Editing a nanobody against a Sporosarcina DUF2508 protein

The surface this nanobody covers is helical, with exposed aromatic side chains set among charged ones, most of them positive. It belongs to a DUF2508 domain-containing protein from Sporosarcina, and the sequence shown may be one domain of that protein. All structures and outcomes here come from computer prediction, and none has been tested by experiment.

Target sequence: MIKEAVSRKSKLKRIFDDRLRSLMTATRDEWEQAKVIENHLDDYDQEVFIRRKITESKHFYLYKEAKARNLGRD

Starting nanobody: QVQLVETGGGLVQPGGSLRLSCAASGFTFFLRPLGWARQVPGKGLEWVSYIDIVGDTYYQDSVKGRFTISRDNAKSTVYLQMNSLKPEDTAVYYCATDDGFGRPDFENASWGQGTQVTVSS

Residues are numbered sequentially along each chain, without an antibody numbering scheme. At the outset, the binder's CDR1 lies against the target's Arg28, Trp31, Glu32 and Lys35. CDR2 meets the target's Phe60, Tyr63, Lys67 and Arg73, and CDR3 reaches its Met24, Arg28 and Tyr63. Every edit is made in the binder, and each mutant is compared with the working design, meaning the best so far.

1. Q: The binder's Ile53, in CDR2, rests against the target's Phe60 and Tyr63. What does Ile53Phe do to the modelled interaction? A: It loosens it, and the edit is dropped. The mutant cannot be placed on the target with confidence, so there are no new contacts to read. A rigid ring may be awkward to fit where a compact, branched side chain sits.

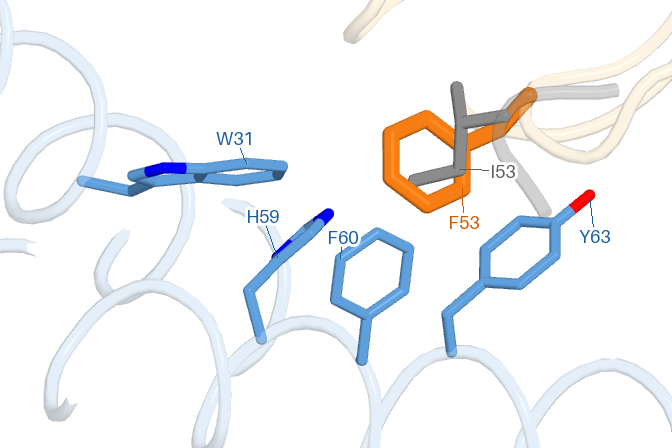
Ile53Phe near the target's Trp31, His59, Phe60 and Tyr63, with the old side chain in gray, the new one in orange and target residues in blue. Dashes in these pictures mark polar contacts in a single prediction; a bond that most other predictions lack is treated as absent in the text.

2. Q: Asp56, in CDR2, forms a salt bridge with the target's Lys67. True or false: Asp56Gly changes predicted binding very little. A: False; predicted binding deteriorates, and Asp56 stays. No reliable binding position emerges. Glycine has no side chain to pair with the lysine, which probably accounts for the loss.

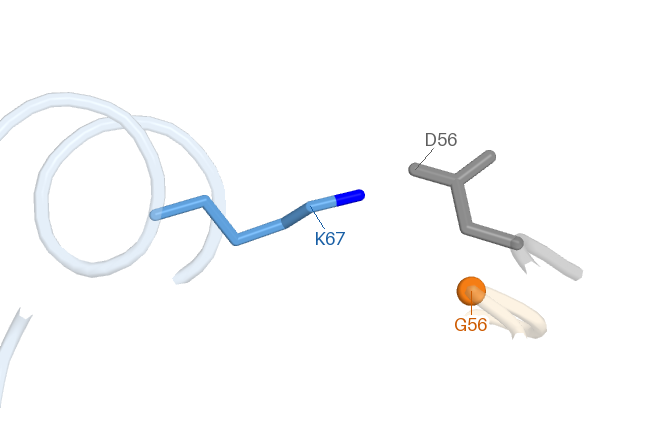
Asp56Gly beside the target's Lys67.

3. Q: Asp52, in CDR2, touches the target's Tyr63 and also makes a salt bridge with Lys67. Does the Asp52Trp mutant lose or gain predicted affinity? A: It is predicted to lose a great deal, and is discarded. Its placement is uncertain, but tryptophan removes the negative charge and adds much bulk, and either change could disturb this spot.

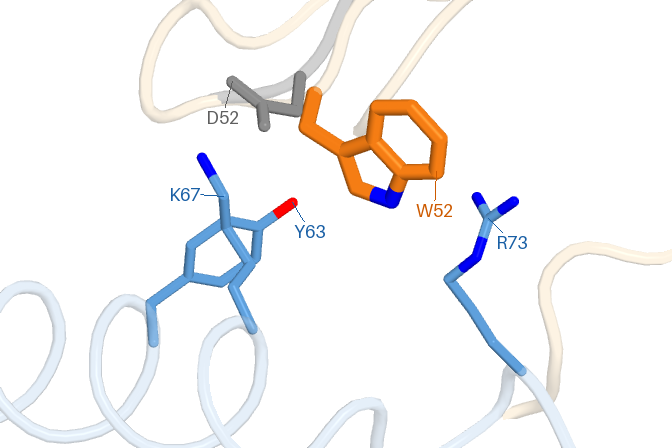
Asp52Trp laid onto the earlier design's pose, with the target's Tyr63, Lys67 and Arg73.

4. Q: Could Ile53Ala, which shortens the side chain lying against the target's Phe60 and Tyr63, weaken the modelled interaction? A: Yes, it likely does, so Ile53 remains. The model settles on no dependable arrangement. A methyl group presumably covers too little of the aromatic rings. With phenylalanine also faring worse, the position seems to need an intermediate size.

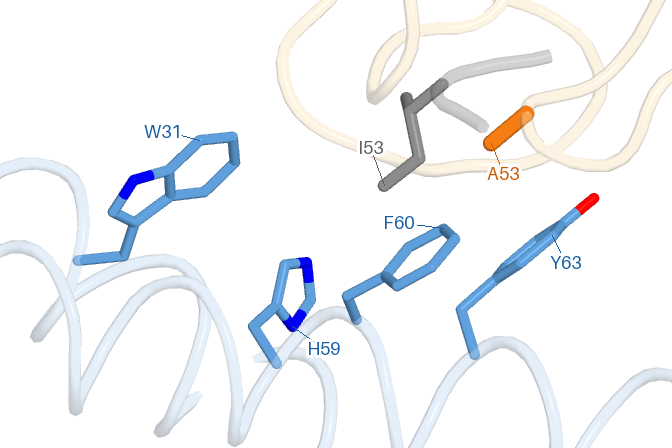
Ile53Ala near the target's Trp31, His59, Phe60 and Tyr63.

5. Q: Asp56Gln puts a neutral, polar side chain in place of a salt-bridge partner of the target's Lys67. How would you rate it for predicted binding? A: Harmful, most likely, and it is not kept. The complex is too uncertain to inspect. Glutamine can form hydrogen bonds, yet like glycine it falls short, suggesting that the charge is what counts.

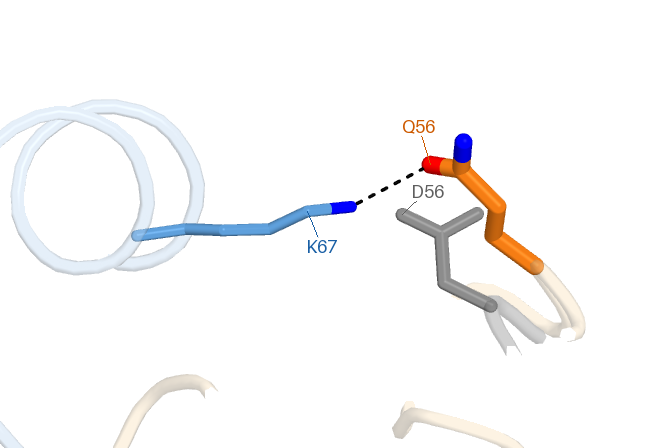
Asp56Gln beside the target's Lys67.

6. Q: Phe101, in CDR3, lies against the target's Met24, Arg28 and Tyr63, and its backbone hydrogen-bonds to Tyr63. Is Phe101Arg likely to hurt the interaction? A: Yes, it is predicted to hurt badly, and Phe101 stays. The mutant finds no convincing position. The edit trades a hydrophobic ring for a positive charge near the target's Arg28, so lost packing and repulsion are both plausible causes.

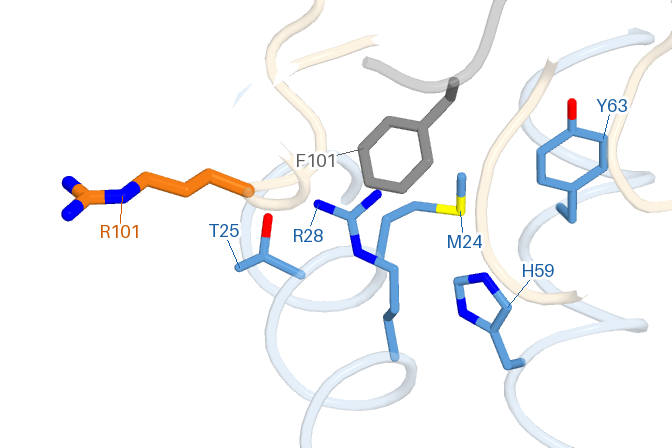
Phe101Arg laid onto the earlier design's pose, with the target's Met24, Thr25, Arg28, His59 and Tyr63.

7. Q: Phe30, in CDR1, leans on the target's Trp31 and Lys35. What does Phe30Ser do to the modelled interaction? A: It loosens it, and the working design is unchanged. The new contacts cannot be read reliably. A small, polar serine probably cannot replace the broad surface that a ring offers to tryptophan and to the hydrocarbon stem of lysine.

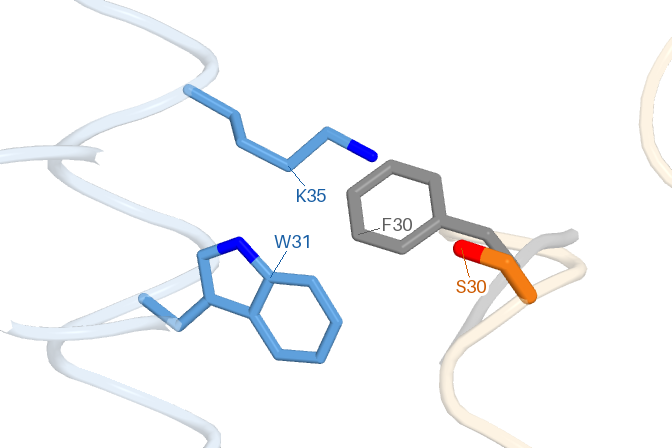
Phe30Ser near the target's Trp31 and Lys35.

8. Q: Arg32, in CDR1, has no consistent contact with the target. True or false: Arg32Tyr changes predicted binding very little. A: False; predicted binding improves, and this mutant becomes the working design. Tyr32 settles against the target's Arg28. The backbone of the binder's Gly100 gains a hydrogen bond to that arginine, while the binder's Tyr50 loses its hydrogen bond to the target's Arg73. An aromatic ring is likely a better neighbor for Arg28 than another positive charge.

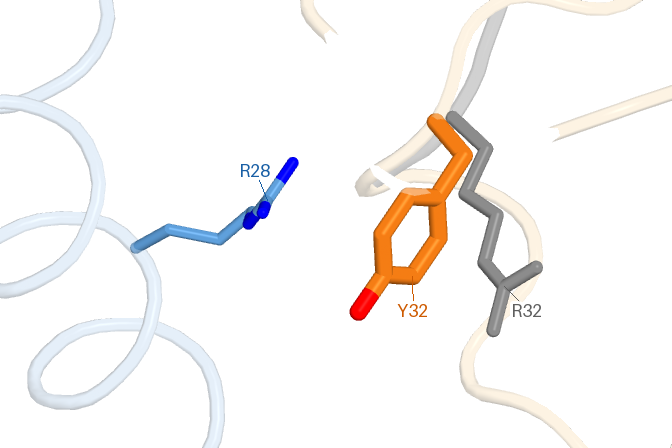
Arg32Tyr beside the target's Arg28.

9. Q: Phe30Leu keeps a hydrophobic side chain where the ring meets the target's Trp31 and Lys35. Does predicted affinity rise or fall? A: Predicted affinity falls, so Phe30 is retained. Leu30 touches the target's Trp31 and Phe60, but not Lys35. Its neighbors shift too: the binder's Thr28 reaches the target's Trp31, and the binder's Leu31 gains Phe60 and a backbone hydrogen bond to Arg28 while leaving Glu32. These new contacts evidently do not compensate. Together with the serine result, this suggests that an aromatic ring suits position 30.

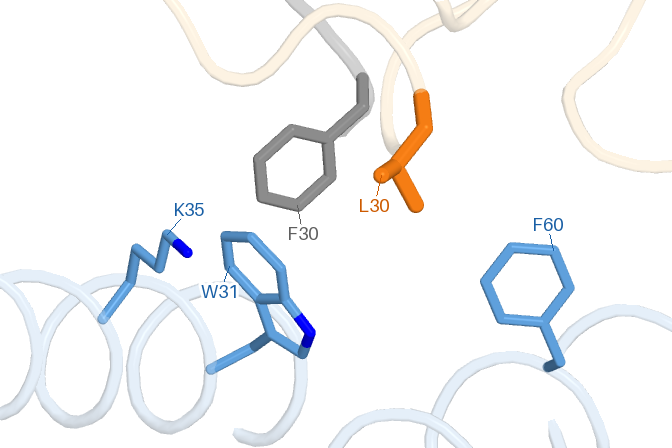
Phe30Leu with the target's Trp31, Lys35 and Phe60.

10. Q: Could Phe101Leu, replacing the ring that contacts the target's Met24, Arg28 and Tyr63, weaken the modelled interaction? A: Yes, it likely does, and the edit is set aside. Leu101 keeps Tyr63 but otherwise lies against the target's Ala66 and Leu71. Its backbone bond to Tyr63 disappears, as do those from the binder's Asp99 and Gly100 to Arg28. Since neither leucine nor arginine substitutes well, the ring probably helps hold CDR3 where its backbone can bond.

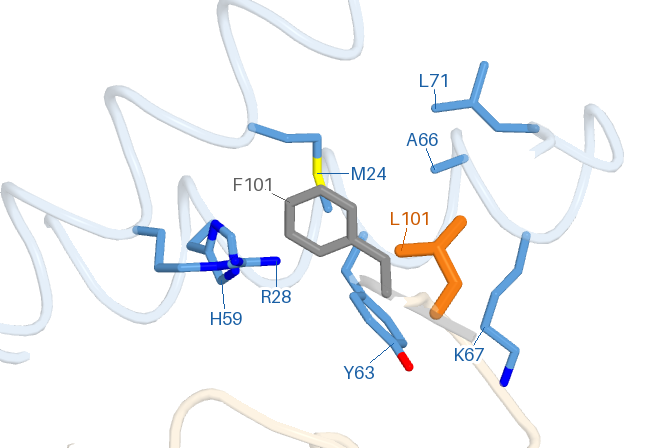
Phe101Leu with the target's Met24, Arg28, His59, Tyr63, Ala66, Lys67 and Leu71.

11. Q: Ile53Phe returns, now in the design carrying Tyr32, where the isoleucine still touches the target's Phe60 and Tyr63. How would you rate it for predicted binding? A: Harmful, most likely, and it is dropped again. Phe53 keeps both partners and adds the target's Trp31 and His59. The binder's Asp52 gains a hydrogen bond to Tyr63 and its Phe101 reaches His59, but its Phe30 loses Lys35. The contacts alone do not explain the decline; perhaps the larger ring displaces CDR1.

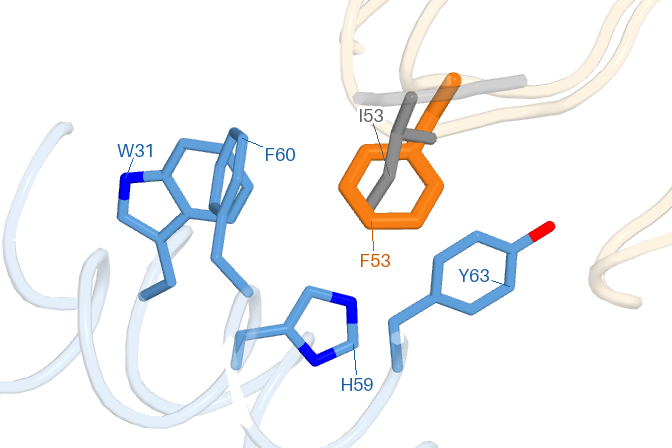
Ile53Phe among the target's Trp31, His59, Phe60 and Tyr63.

12. Q: Leu31, in CDR1, touches the target's Arg28, Trp31 and Glu32, while Phe101 meets Met24, Arg28 and Tyr63. Are Leu31His and Phe101Arg together likely to hurt the interaction? A: Yes, the predicted damage is large, and neither is kept. No trustworthy complex results. Phe101Arg was very damaging alone in the starting design and could be sufficient here, so the histidine's own effect is unknown.

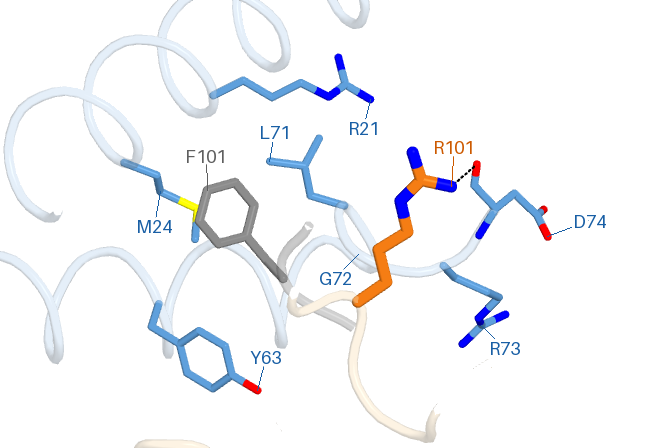
Phe101Arg in the double mutant, with the target's Arg21, Met24, Tyr63, Leu71, Gly72, Arg73 and Asp74.

13. Q: Leu31Ala trims the side chain that lies against the target's Arg28, Trp31 and Glu32. What does it do to the modelled interaction? A: It tightens it, and Ala31 joins Tyr32 in the working design. Alanine still touches the same target residues, and the binder's Tyr32 now both contacts and hydrogen-bonds to the target's Glu32. The smaller side chain probably gives its neighbor room to reach the glutamate.

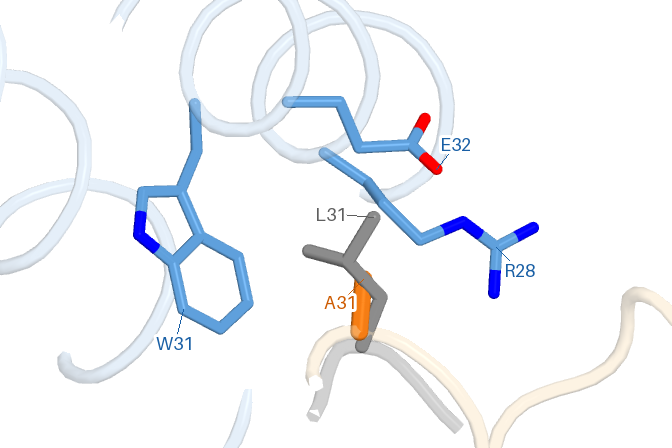
Leu31Ala with the target's Arg28, Trp31 and Glu32.

14. Q: Asp52Gly removes the side chain that touches the target's Tyr63 and pairs with Lys67. True or false: predicted binding changes very little. A: False; predicted binding deteriorates sharply, and Asp52 stays. The binder's position becomes unreliable. Tiny glycine and bulky tryptophan both do much worse, so crowding cannot be the whole explanation. The missing carboxylate is the likeliest shared cause.

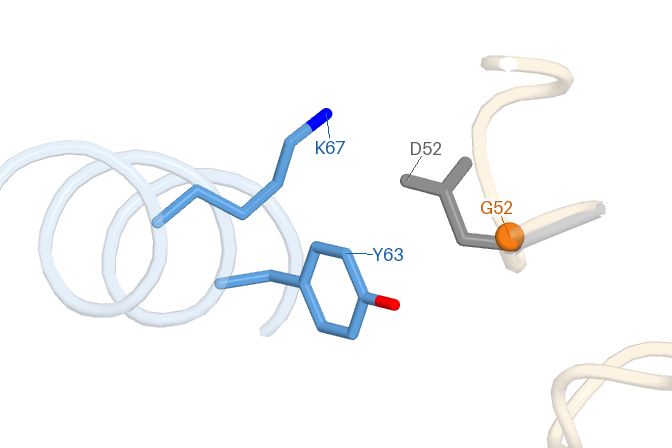
Asp52Gly laid onto the earlier design's pose, with the target's Tyr63 and Lys67.

15. Q: In the working design, Ile53 and Val54 of CDR2 both contact the target's Phe60 and Tyr63. Does a mutant with Ile53Val and Val54Leu lose or gain predicted affinity? A: It is predicted to gain, and both edits are carried forward. Each position keeps those aromatic partners, while Val53 adds the target's Trp31 and Leu54 adds its Lys64. Redistributing the hydrophobic bulk may fit this patch better, but neither edit is tested alone, so the credit belongs to the pair.

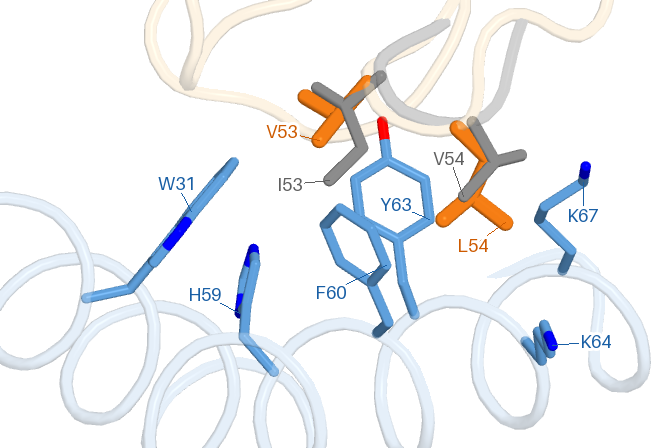
Ile53Val and Val54Leu with the target's Trp31, His59, Phe60, Tyr63, Lys64 and Lys67.

16. Q: Gly102, in CDR3, only grazes the target's Tyr63. Could Gly102Arg weaken the modelled interaction? A: Unlikely; it should stay similar, and the working design keeps glycine. Arg102 lies along the target's Lys67 but brings its positive charge close to the target's Arg73. Added contact and repulsion may roughly cancel.

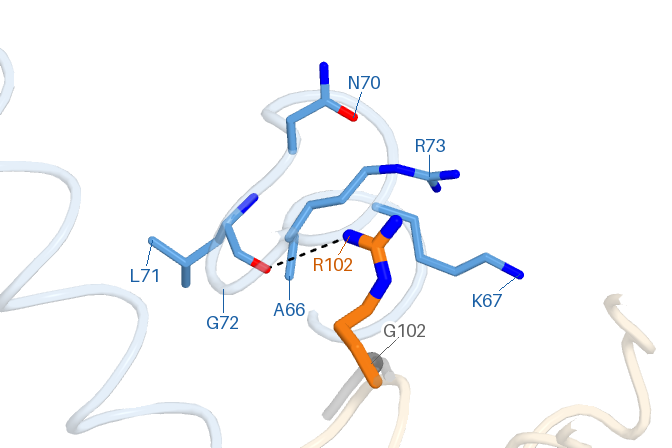
Gly102Arg with the target's Ala66, Lys67, Asn70, Leu71, Gly72 and Arg73.

The best design is therefore mutant 15, which carries Leu31Ala, Arg32Tyr, Ile53Val and Val54Leu. It is predicted to bind far better than the starting nanobody, although confidence in its modelled interface is only moderate.

Final nanobody: QVQLVETGGGLVQPGGSLRLSCAASGFTFFAYPLGWARQVPGKGLEWVSYIDVLGDTYYQDSVKGRFTISRDNAKSTVYLQMNSLKPEDTAVYYCATDDGFGRPDFENASWGQGTQVTVSS

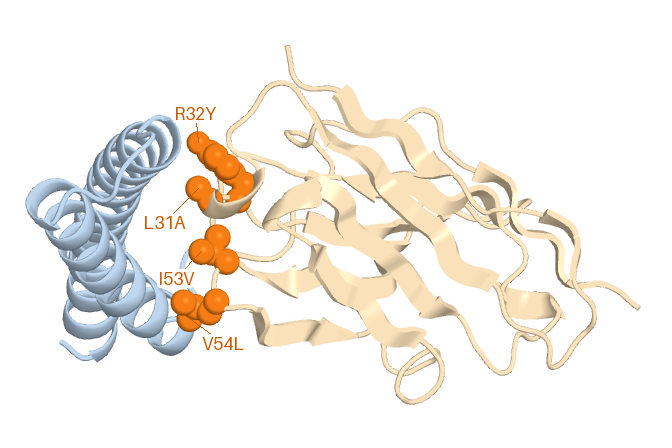
The whole final complex, with the target in pale blue, the binder in pale orange and the side chains that differ from the start as orange spheres.

What does this target want from a binder? The predictions favor aspartates at binder positions 52 and 56, facing the target's Lys67, which also hydrogen-bonds to the binder's Tyr58 in the final model. They favor phenylalanine at 30, against the target's Trp31 and Lys35, and at 101, against Met24, Arg28 and Tyr63, with the neighboring CDR3 backbone bonded to Arg28. In CDR1, a small residue at 31 and tyrosine at 32 suit the target's Arg28 and Glu32, and the binder's Thr28 also bonds to that glutamate. At 53 and 54, medium-sized branched hydrophobic residues, with valine and leucine the best pair tried, cover Phe60 and Tyr63.

The predictions argue against removing either negative charge, giving up either phenylalanine ring, or making position 53 as small as alanine or as large as phenylalanine. Arginine is also a poor choice near the target's Arg28, above all at 101, and offers no clear benefit at 102.